This site on a DUF4468 domain-containing protein from Dysgonomonadaceae asks a binder to satisfy several kinds of chemistry at once. One helix offers a run of leucine, isoleucine and methionine side chains, others mix aromatic rings with polar groups, and the adjoining strand and loop present charges and backbone hydrogen-bonding groups. A binder has to cover the greasy surfaces without leaving buried polar atoms unpaired.

Target sequence: MRKNILVASIMLMLSLCLSAQQSSNSIFANVPVMNGRVVFQQFIPADNSLSADQKYSLLTKWAKDNYSGNRMVSGIRFNEKERSVTVSAKTELFLPTSIKEEDRKLMMNYRFDVSVTNGGLMLTIRDITFQKVALTNNQSISKIYSAEEMITDASIAASDEEKEFRISTRNETLAFVNSLYDSLFQFFSKKS

Starting design, a three-helix minibinder of 63 residues: SSPELREAFRRVVEEYRRYARENGPEAGAEALEEILKAVNEEPNLSAFDKSVLKYMLYDAAQQ

This is the structural model for those sequences.
């Protein structure tokens, strides 16, 4: 099989599933700061007929479907007694072409908790950091920047030459955290 | 992230594995680069869904 045919086949398989589902929520419109820390926190409603144990069972399935067996996951913990899941992971952010090519790829580290609560679940995303990804196989030390230093209104207002970079990083971070919320929201609001 | 979409992700990973197995590690690495580019450019995948699929592809490439 030629590489071009492989890529086309893969994208066709994906497009068949994408046309079957649609959701757009911007539940996180800004970067919240609580006690000097960037923390995204939001309630996820769930079907009232689900017991706490049923919600936890679904939550563990969601977590395993998305994070199990993945080298980009540094930790996953299931707490049956508290009916919660904690994940530490990383993802690549790609900034727009208006950003210099050497600065367009970031590795974002994040941690989140999802806990079963009355009526649904509580999502908390925290400990967000960023690290530039080298364009070459240069293993040089790259500084780790906290979300508090990079994507808050204060950090963007304080920047001169990095403002566009910080705004772009914030926008991609917001896109990711909103899509993480949406994944949980849709999983727990299913029709069958 | 519907069950159907996650199943499609698994099929994508299996197609990639087969290609890399049949064509060798250099061809596999080149194909992975093109697949990742196409995934990143797909406007109908959410950022989270892109992240999940890329995790699965990276994991498959280690084998």
């Amino acid at each position: 099989m030629r590489k071009n045919i492989l890529v086309a086949s893969i994208m066709l398989m994906l497009s068949l599933c994408l046309s079957a589902q649609q959701s757009s929520n911007s539940i996180f419109a800004n970067v919240p700061v609580m006690n000097g820390r960037v923390v995204f926190q939001q309630f996820i409603p769930a079907d009232n007929s689900l017991s706490a144990d049923q919600k936890y069972s679904l939550l563990t399935k969601w977590a395993k479907d998305n994070y199990s067996g993945n080298r980009m996951v540094s930790g996953i913990r299931f707490n049956e007694k508290e009916r919660s899941v904690t994940v530490s992971a990383k993802t690549e952010l790609f900034l727009p072409t208006s950003i210099k090519e050497e600065d367009r790829k970031l590795m974002m580290n994040y941690r989140f908790d999802v806990s079963v609560t009355n009526g649904g679940l509580m999502l908390t995303i925290r400990d967000i950091t960023f690290q530039k990804v080298a364009l070459t196989n240069n293993q040089s030390i790259s500084k780790i920047y906290s979300a508090e230093e990079m994507i808050t209104d204060a950090s963007i207002a304080a920047s001169d030459e990095e403002k566009e970079f910080r705004i772009s990083t914030r926008n991609e971070t917001l896109a990711f955290v909103n899509s993480l919320y949406d994944s949980l929201f849709q999983f727990f609001s299913k029709k069958s | 992230s519907s069950p159907e979409l996650r199943e499609a992700f698994r099929r994508v990973v299996e197609e990639y594995r087969r290609y890399a197995r049949e064509n060798g590690p250099e061809a596999g690495a080149e194909a992975l680069e093109e697949i990742l580019k196409a995934v990143n450019e797909e406007p109908n995948l959410s950022a989270f869904d892109k992240s999940v699929l890329k995790y699965m592809l990276y994991d498959a490439a280690q084998q």

All structures and outcomes here are computed predictions, untested by experiment. Each candidate is compared with the parent sequence, meaning the best design up to that point, and edits always refer to binder residues.

## Candidate 1: E34V + L53T

In the parent sequence, E34 on helix 2 lies against target K3, and L53 on helix 3 meets target L14. With E34V + L53T, predicted binding is reduced. V34 shifts to target V7, while T53 finds no steady partner. Losing an acid beside a lysine may matter, as may putting a polar group near a leucine, but the two effects cannot be separated.

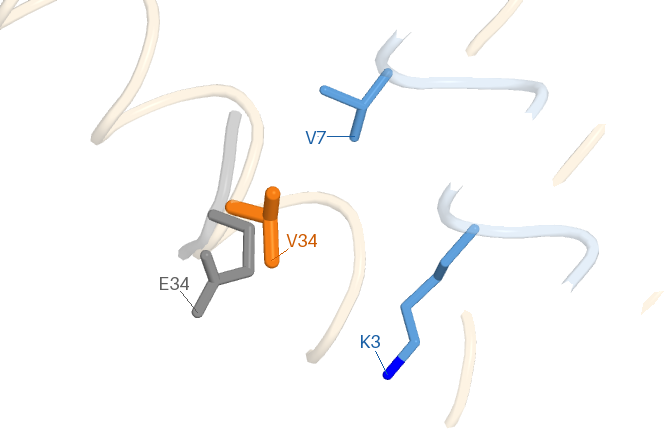
E34V near target K3 and V7, with the old side chain in gray, the new one in orange and target residues in blue. Only one of the repeated predictions is pictured each time, with dashes for its possible hydrogen bonds; the text follows the consensus of the predictions, so the two can differ.

## Candidate 2: E34D

E34D shortens the side chain that rests on target K3 and keeps its charge. Predicted binding is essentially unchanged, so the parent sequence stays. D34 retains the contact and adds a salt bridge to that lysine, a pairing that may only repay the cost of taking water away from both charges.

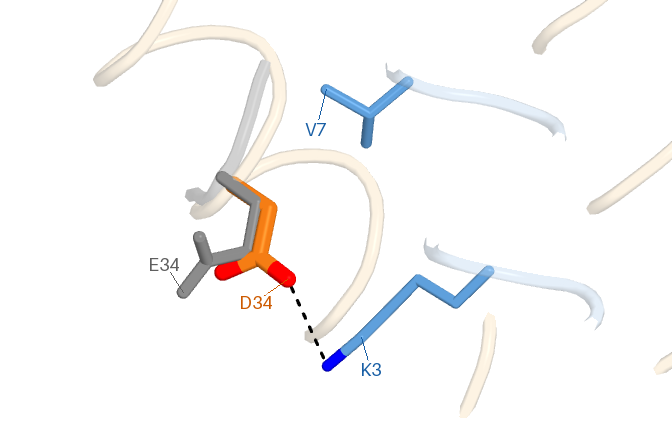
E34D beside target K3 and V7.

## Candidate 3: Y55M

Y55M replaces a helix 3 tyrosine that touches target N70, M72, K90 and T91 and hydrogen-bonds to the K90 backbone. The modelled interaction gets stronger, and the edit is carried forward. M55 reaches target Y67, M72 and V73, and its backbone hydrogen-bonds to target N70. A flexible, nonpolar chain probably fits this hydrophobic patch better than a rigid ring does.

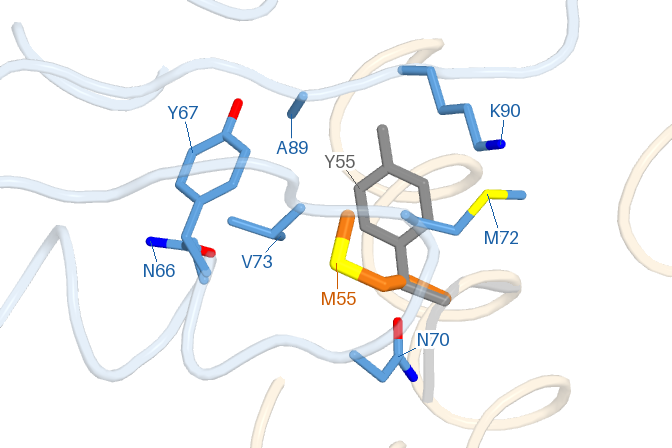
Y55M among target Y67, N70, M72, V73 and K90.

## Candidate 4: I35L + M55Y

I35L + M55Y alters the helix 2 contact with target I10 and restores tyrosine where methionine meets target Y67, M72 and V73. This candidate is predicted to bind worse. L35 adds target V7, but Y55 gives up target Y67 and V73 while hydrogen-bonding to the target's E92 backbone. The reversal at 55 is a plausible cause, though I35L may contribute.

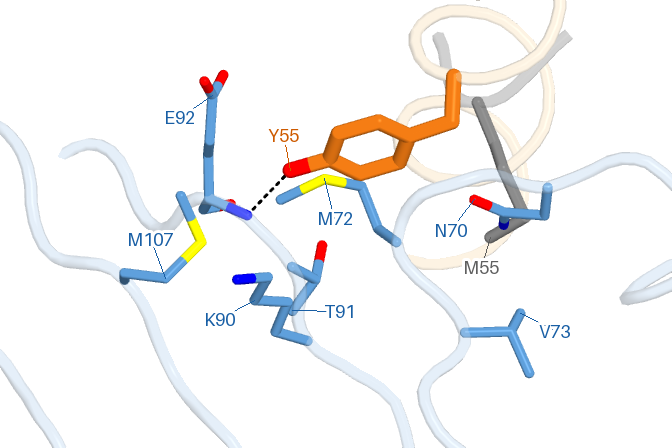
M55Y with target N70, M72, T91 and E92.

## Candidate 5: F48Y

F48, early in helix 3, is surrounded by target W62, N66, Y67, F176, S179, L180 and S183, and F48Y adds a hydroxyl to its ring. Predicted binding is far weaker. The binder can no longer be placed reliably on the target, so there are no new contacts to read. The largely hydrophobic pocket may offer the hydroxyl neither room nor a suitable partner.

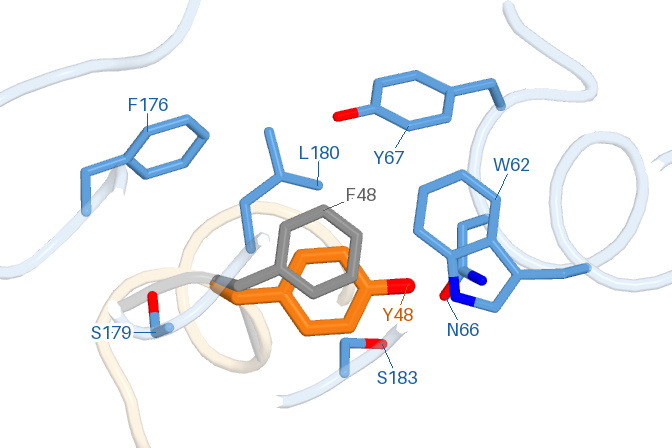
F48Y laid onto the parent's pose, among target W62, Y67, F176 and L180.

## Candidate 6: V52I

V52I enlarges a residue that touches target N66, one helical turn from binder F48. Predicted binding is improved, and the edit joins the parent sequence. I52 now reaches target Y67 as well. Nearby, binder A47 and S51 gain target A175 and F176 respectively, and binder K54 hydrogen-bonds to the target's E92 backbone. The extra carbon seems to fill a gap and help seat the helix.

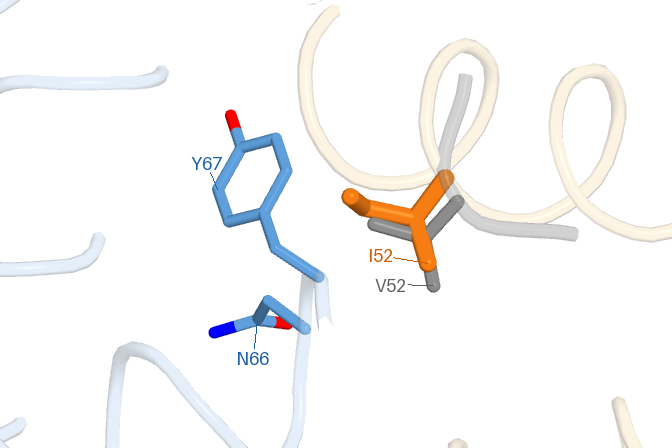
V52I against target N66 and Y67.

## Candidate 7: L45M + S46T

L45M + S46T changes the loop before helix 3, where L45 contacts target L18 and S46 grazes target Q22 and S179. The result is expected to be a stronger binder, and both edits are kept. M45 spans target L14 and L18, T46 stays peripheral, and binder N40 gains a hydrogen bond to target E92. Methionine's longer reach is a reasonable explanation, but neither edit is tested alone.

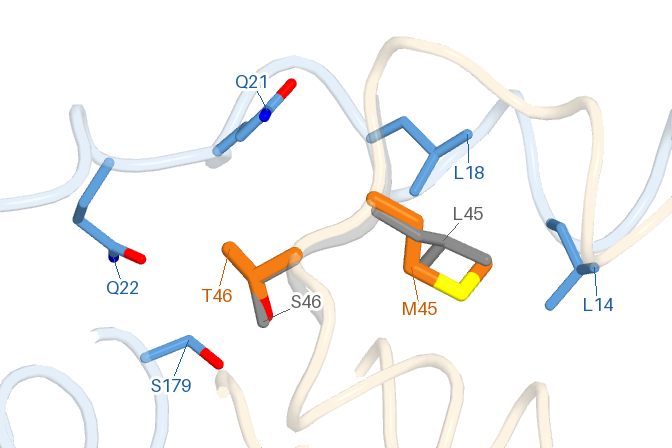
L45M + S46T near target L14, L18, Q21, Q22 and S179.

## Candidate 8: R6F + N44G

R6 on helix 1 hydrogen-bonds to target N66, while loop residue N44 touches target L18 and bonds through its backbone to target Q21. R6F + N44G makes the modelled interaction weaker. F6 lies against target D65, G44 hardly reaches target L18, and both hydrogen bonds are gone. Glycine may loosen the loop, or the ring may be ill suited to an acidic neighbour.

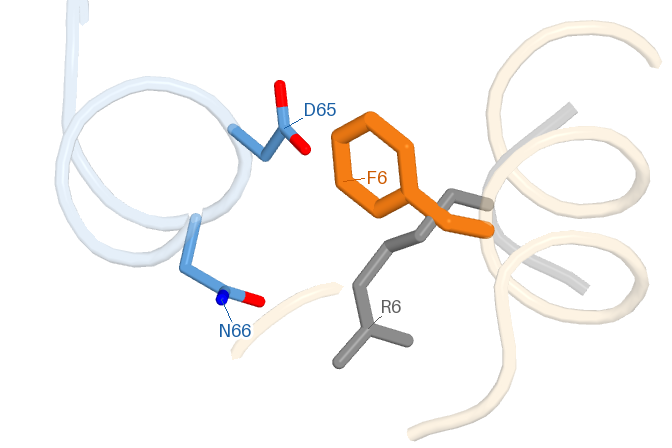
R6F beside target D65 and N66.

## Candidate 9: E33D + F48M

E33D + F48M shortens an acid that skims target K105 and replaces the ring held among target W62, Y67 and F176. Predicted binding is greatly reduced. D33 has no lasting contact, and M48 keeps most of the pocket but misses target F176. Methionine probably fills the space less fully than a flat aromatic ring, although E33D could share the blame.

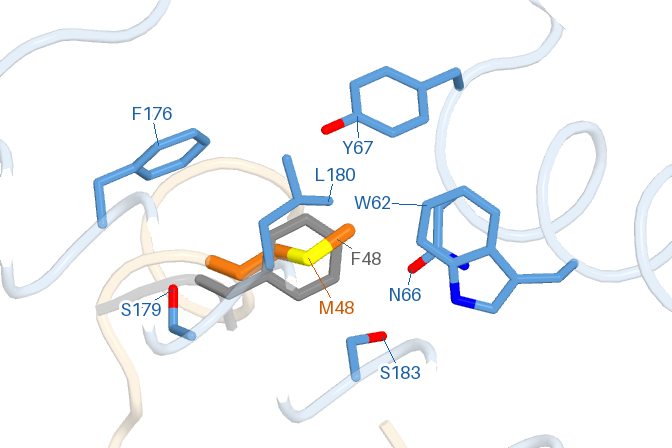
F48M among target W62, Y67, F176 and L180.

## Candidate 10: E30S + F48Q

E30 makes only glancing contact with target K3, whereas F48 occupies the aromatic pocket. The E30S + F48Q candidate is predicted to bind far worse. No dependable arrangement of the complex emerges. Burying a polar amide is the likelier problem, but this pair alone cannot establish that.

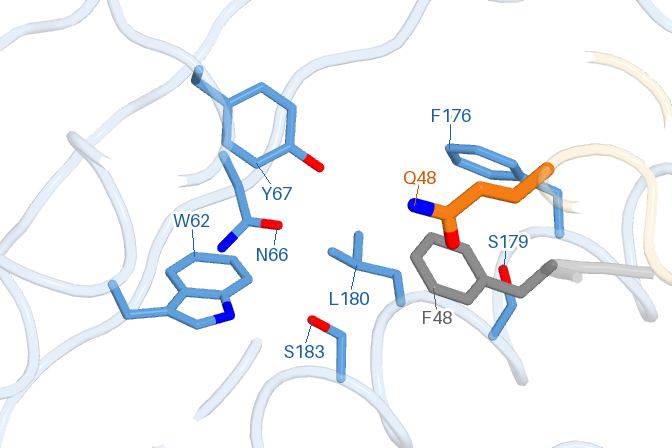
F48Q with target W62, Y67, F176 and L180.

## Candidate 11: F48Q

Here F48Q comes alone, exchanging the ring next to target W62 and F176 for an amide. The modelled interaction again gets much weaker, and the binder's placement is uncertain. This edit is therefore enough for a large loss without E30S, presumably because glutamine sheds water without recovering the ring's hydrophobic contacts.

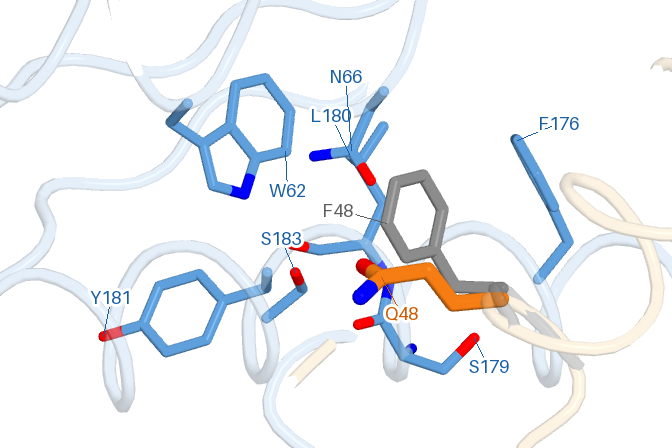
F48Q laid onto the parent's pose, near target W62, F176, L180 and Y181.

## Candidate 12: M55Y

M55 now contacts target Y67, M72 and T91, and M55Y returns it to tyrosine with no accompanying edit. Predicted binding is much weaker. Y55 hydrogen-bonds to the backbone of target K90, T91 and E92, yet, as in the earlier tyrosine designs, it misses target Y67. Those polar bonds apparently do not make up for methionine's nonpolar fit.

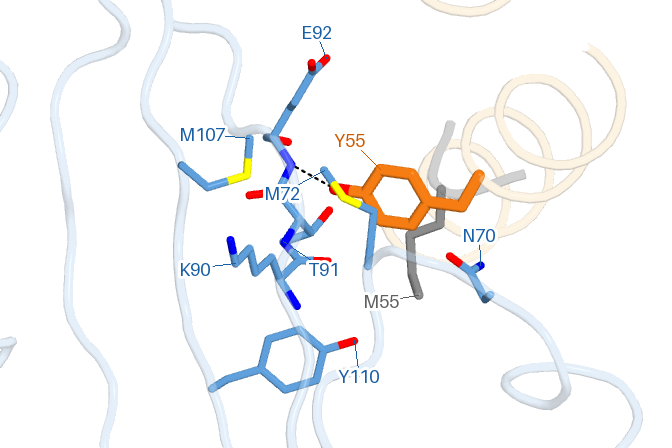
M55Y alongside target M72, K90, T91 and E92.

## Candidate 13: L53A

L53A trims the leucine that meets target L14 to a methyl group. The modelled interaction is about as strong as before, and the edit is not adopted. A53 has no stable contact, while binder R6 and E34 gain salt bridges to target D65 and K3 respectively. Either these compensate, or the leucine adds little because binder F9 and M45 also cover target L14.

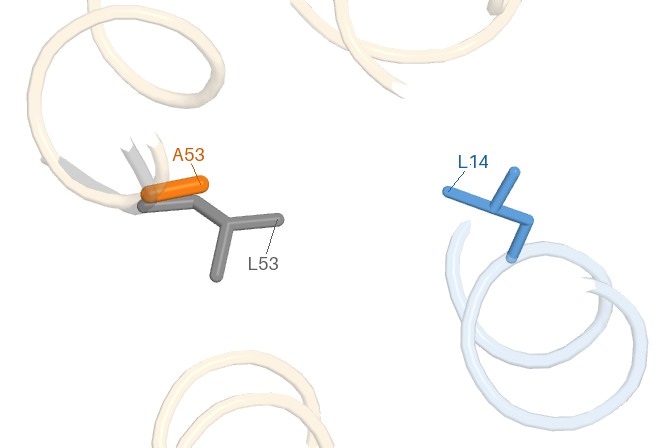
L53A next to target L14.

## Candidate 14: R6L + N44D

R6L + N44D replaces the arginine bonded to target N66 and the asparagine that meets target L18 and Q21. Predicted binding holds roughly level, leaving the parent sequence in place. L6 touches target D65 and D44 stays on target L18. Both original hydrogen bonds disappear, which suggests they are dispensable, although new ones from the backbone of binder S1 to target N66 and S183 may offset the loss.

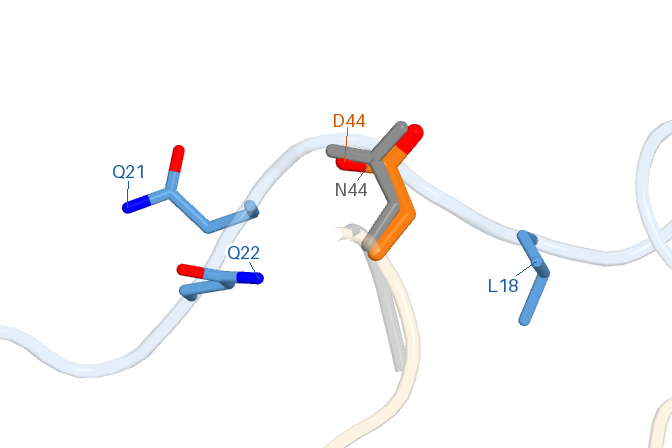
N44D near target L18, Q21 and Q22.

## Candidate 15: L5I + Q62I

Near the binder's two ends, L5 rests on target L18 and Q62 brushes target R71 and M72. L5I + Q62I is expected to give a weaker binder. I5 leaves target L18 for a faint contact with C17, and I62 settles against target R71. Branching closer to the backbone may cost position 5 its reach, though the effect of each edit is unresolved.

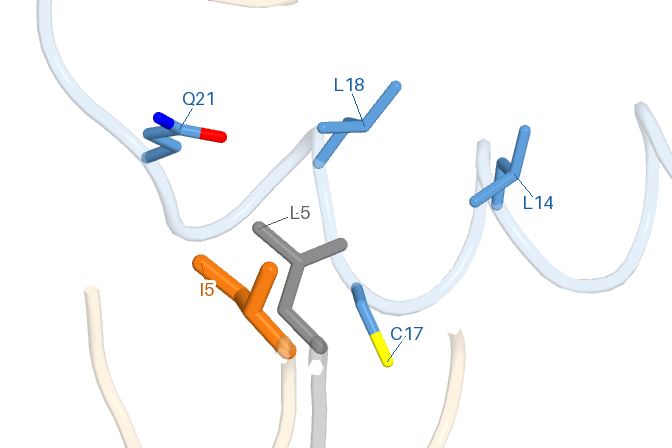
L5I with target L14, C17, L18 and Q21.

## Candidate 16: I35M + N40I

On helix 2, I35 touches target I10, and N40 lies against target F94 while hydrogen-bonding to target E92. With I35M + N40I, predicted binding is sharply reduced. M35 adds target V7, and I40 keeps target F94 but cannot form the side-chain hydrogen bond. Candidate 14 loses that bond too with little consequence, so the contacts do not explain the size of this drop.

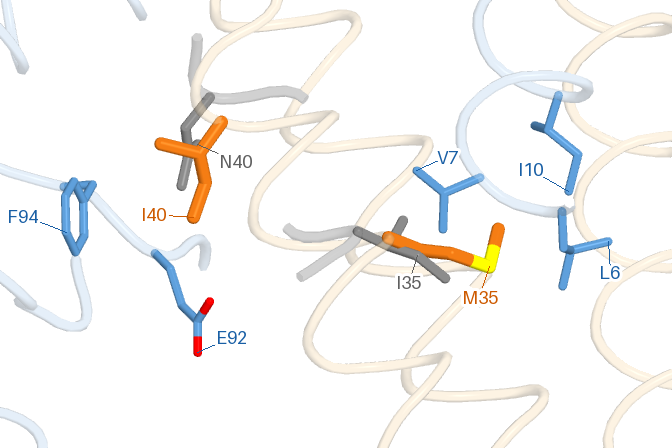
I35M + N40I with target V7, I10, E92 and F94.

## Candidate 17: E30T

E30T puts a small, neutral side chain in place of an acid at the fringe of target K3. Predicted binding is effectively unchanged, and the edit is left out. T30 contacts that lysine as binder A31 loses it, which looks like an even exchange at the rim.

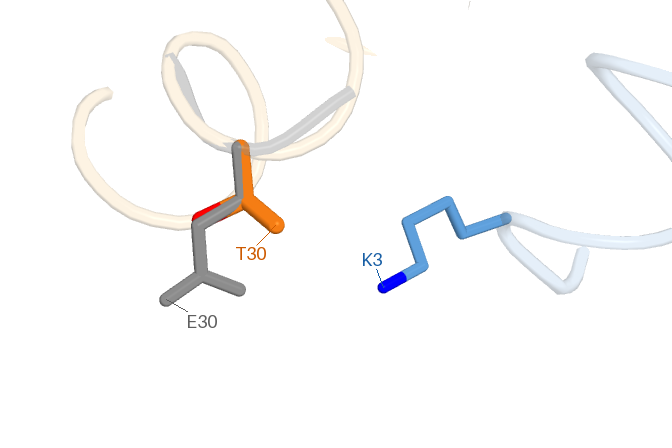
E30T beside target K3.

## The resulting design

The best design overall is candidate 7, which carries L45M + S46T + V52I + Y55M. It is predicted to bind far better than the starting design, and its interface is modelled with confidence.

Final sequence: SSPELREAFRRVVEEYRRYARENGPEAGAEALEEILKAVNEEPNMTAFDKSILKMMLYDAAQQ

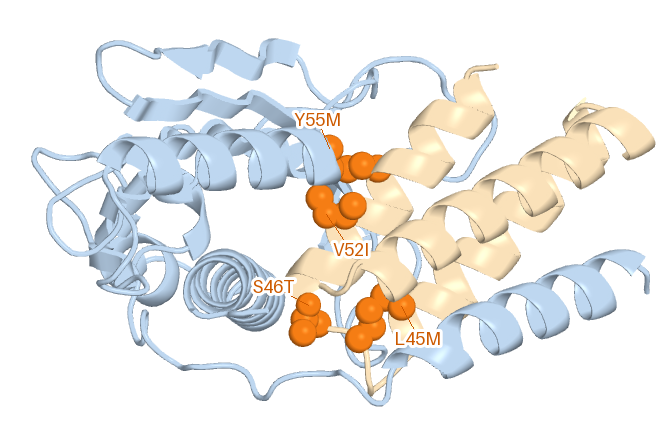
The whole final complex, with the target in pale blue, the binder in pale orange and side chains that differ from the start as orange spheres.

## What this target wants

The predictions favor an interface built around helix 3, with closely fitted nonpolar side chains converging on target Y67. Position 48 prefers phenylalanine in the pocket lined by target W62, Y67, F176 and L180. Position 52 does better with isoleucine than valine, and position 55 with methionine than tyrosine. In the preceding loop, M45 and T46 are favored as a pair, with the methionine covering target L14 and L18.

Around this core, binder K54 and Y58 engage target E92, and binder D59 pairs with target R71, though no edit tests their worth. Binder L5, I35 and N40 are prudent to keep, with the caveat that they change only in paired edits. E30T, E34D, L53A and R6L + N44D are tolerated without predicted gain.

The predictions argue most strongly against a hydroxyl or amide at 48, tyrosine at 55, and the pairs E33D + F48M and I35M + N40I. Added hydrogen bonds or salt bridges do not reliably improve modelled binding here, and the computed preference is for side chains that match the shape of the target's hydrophobic surface.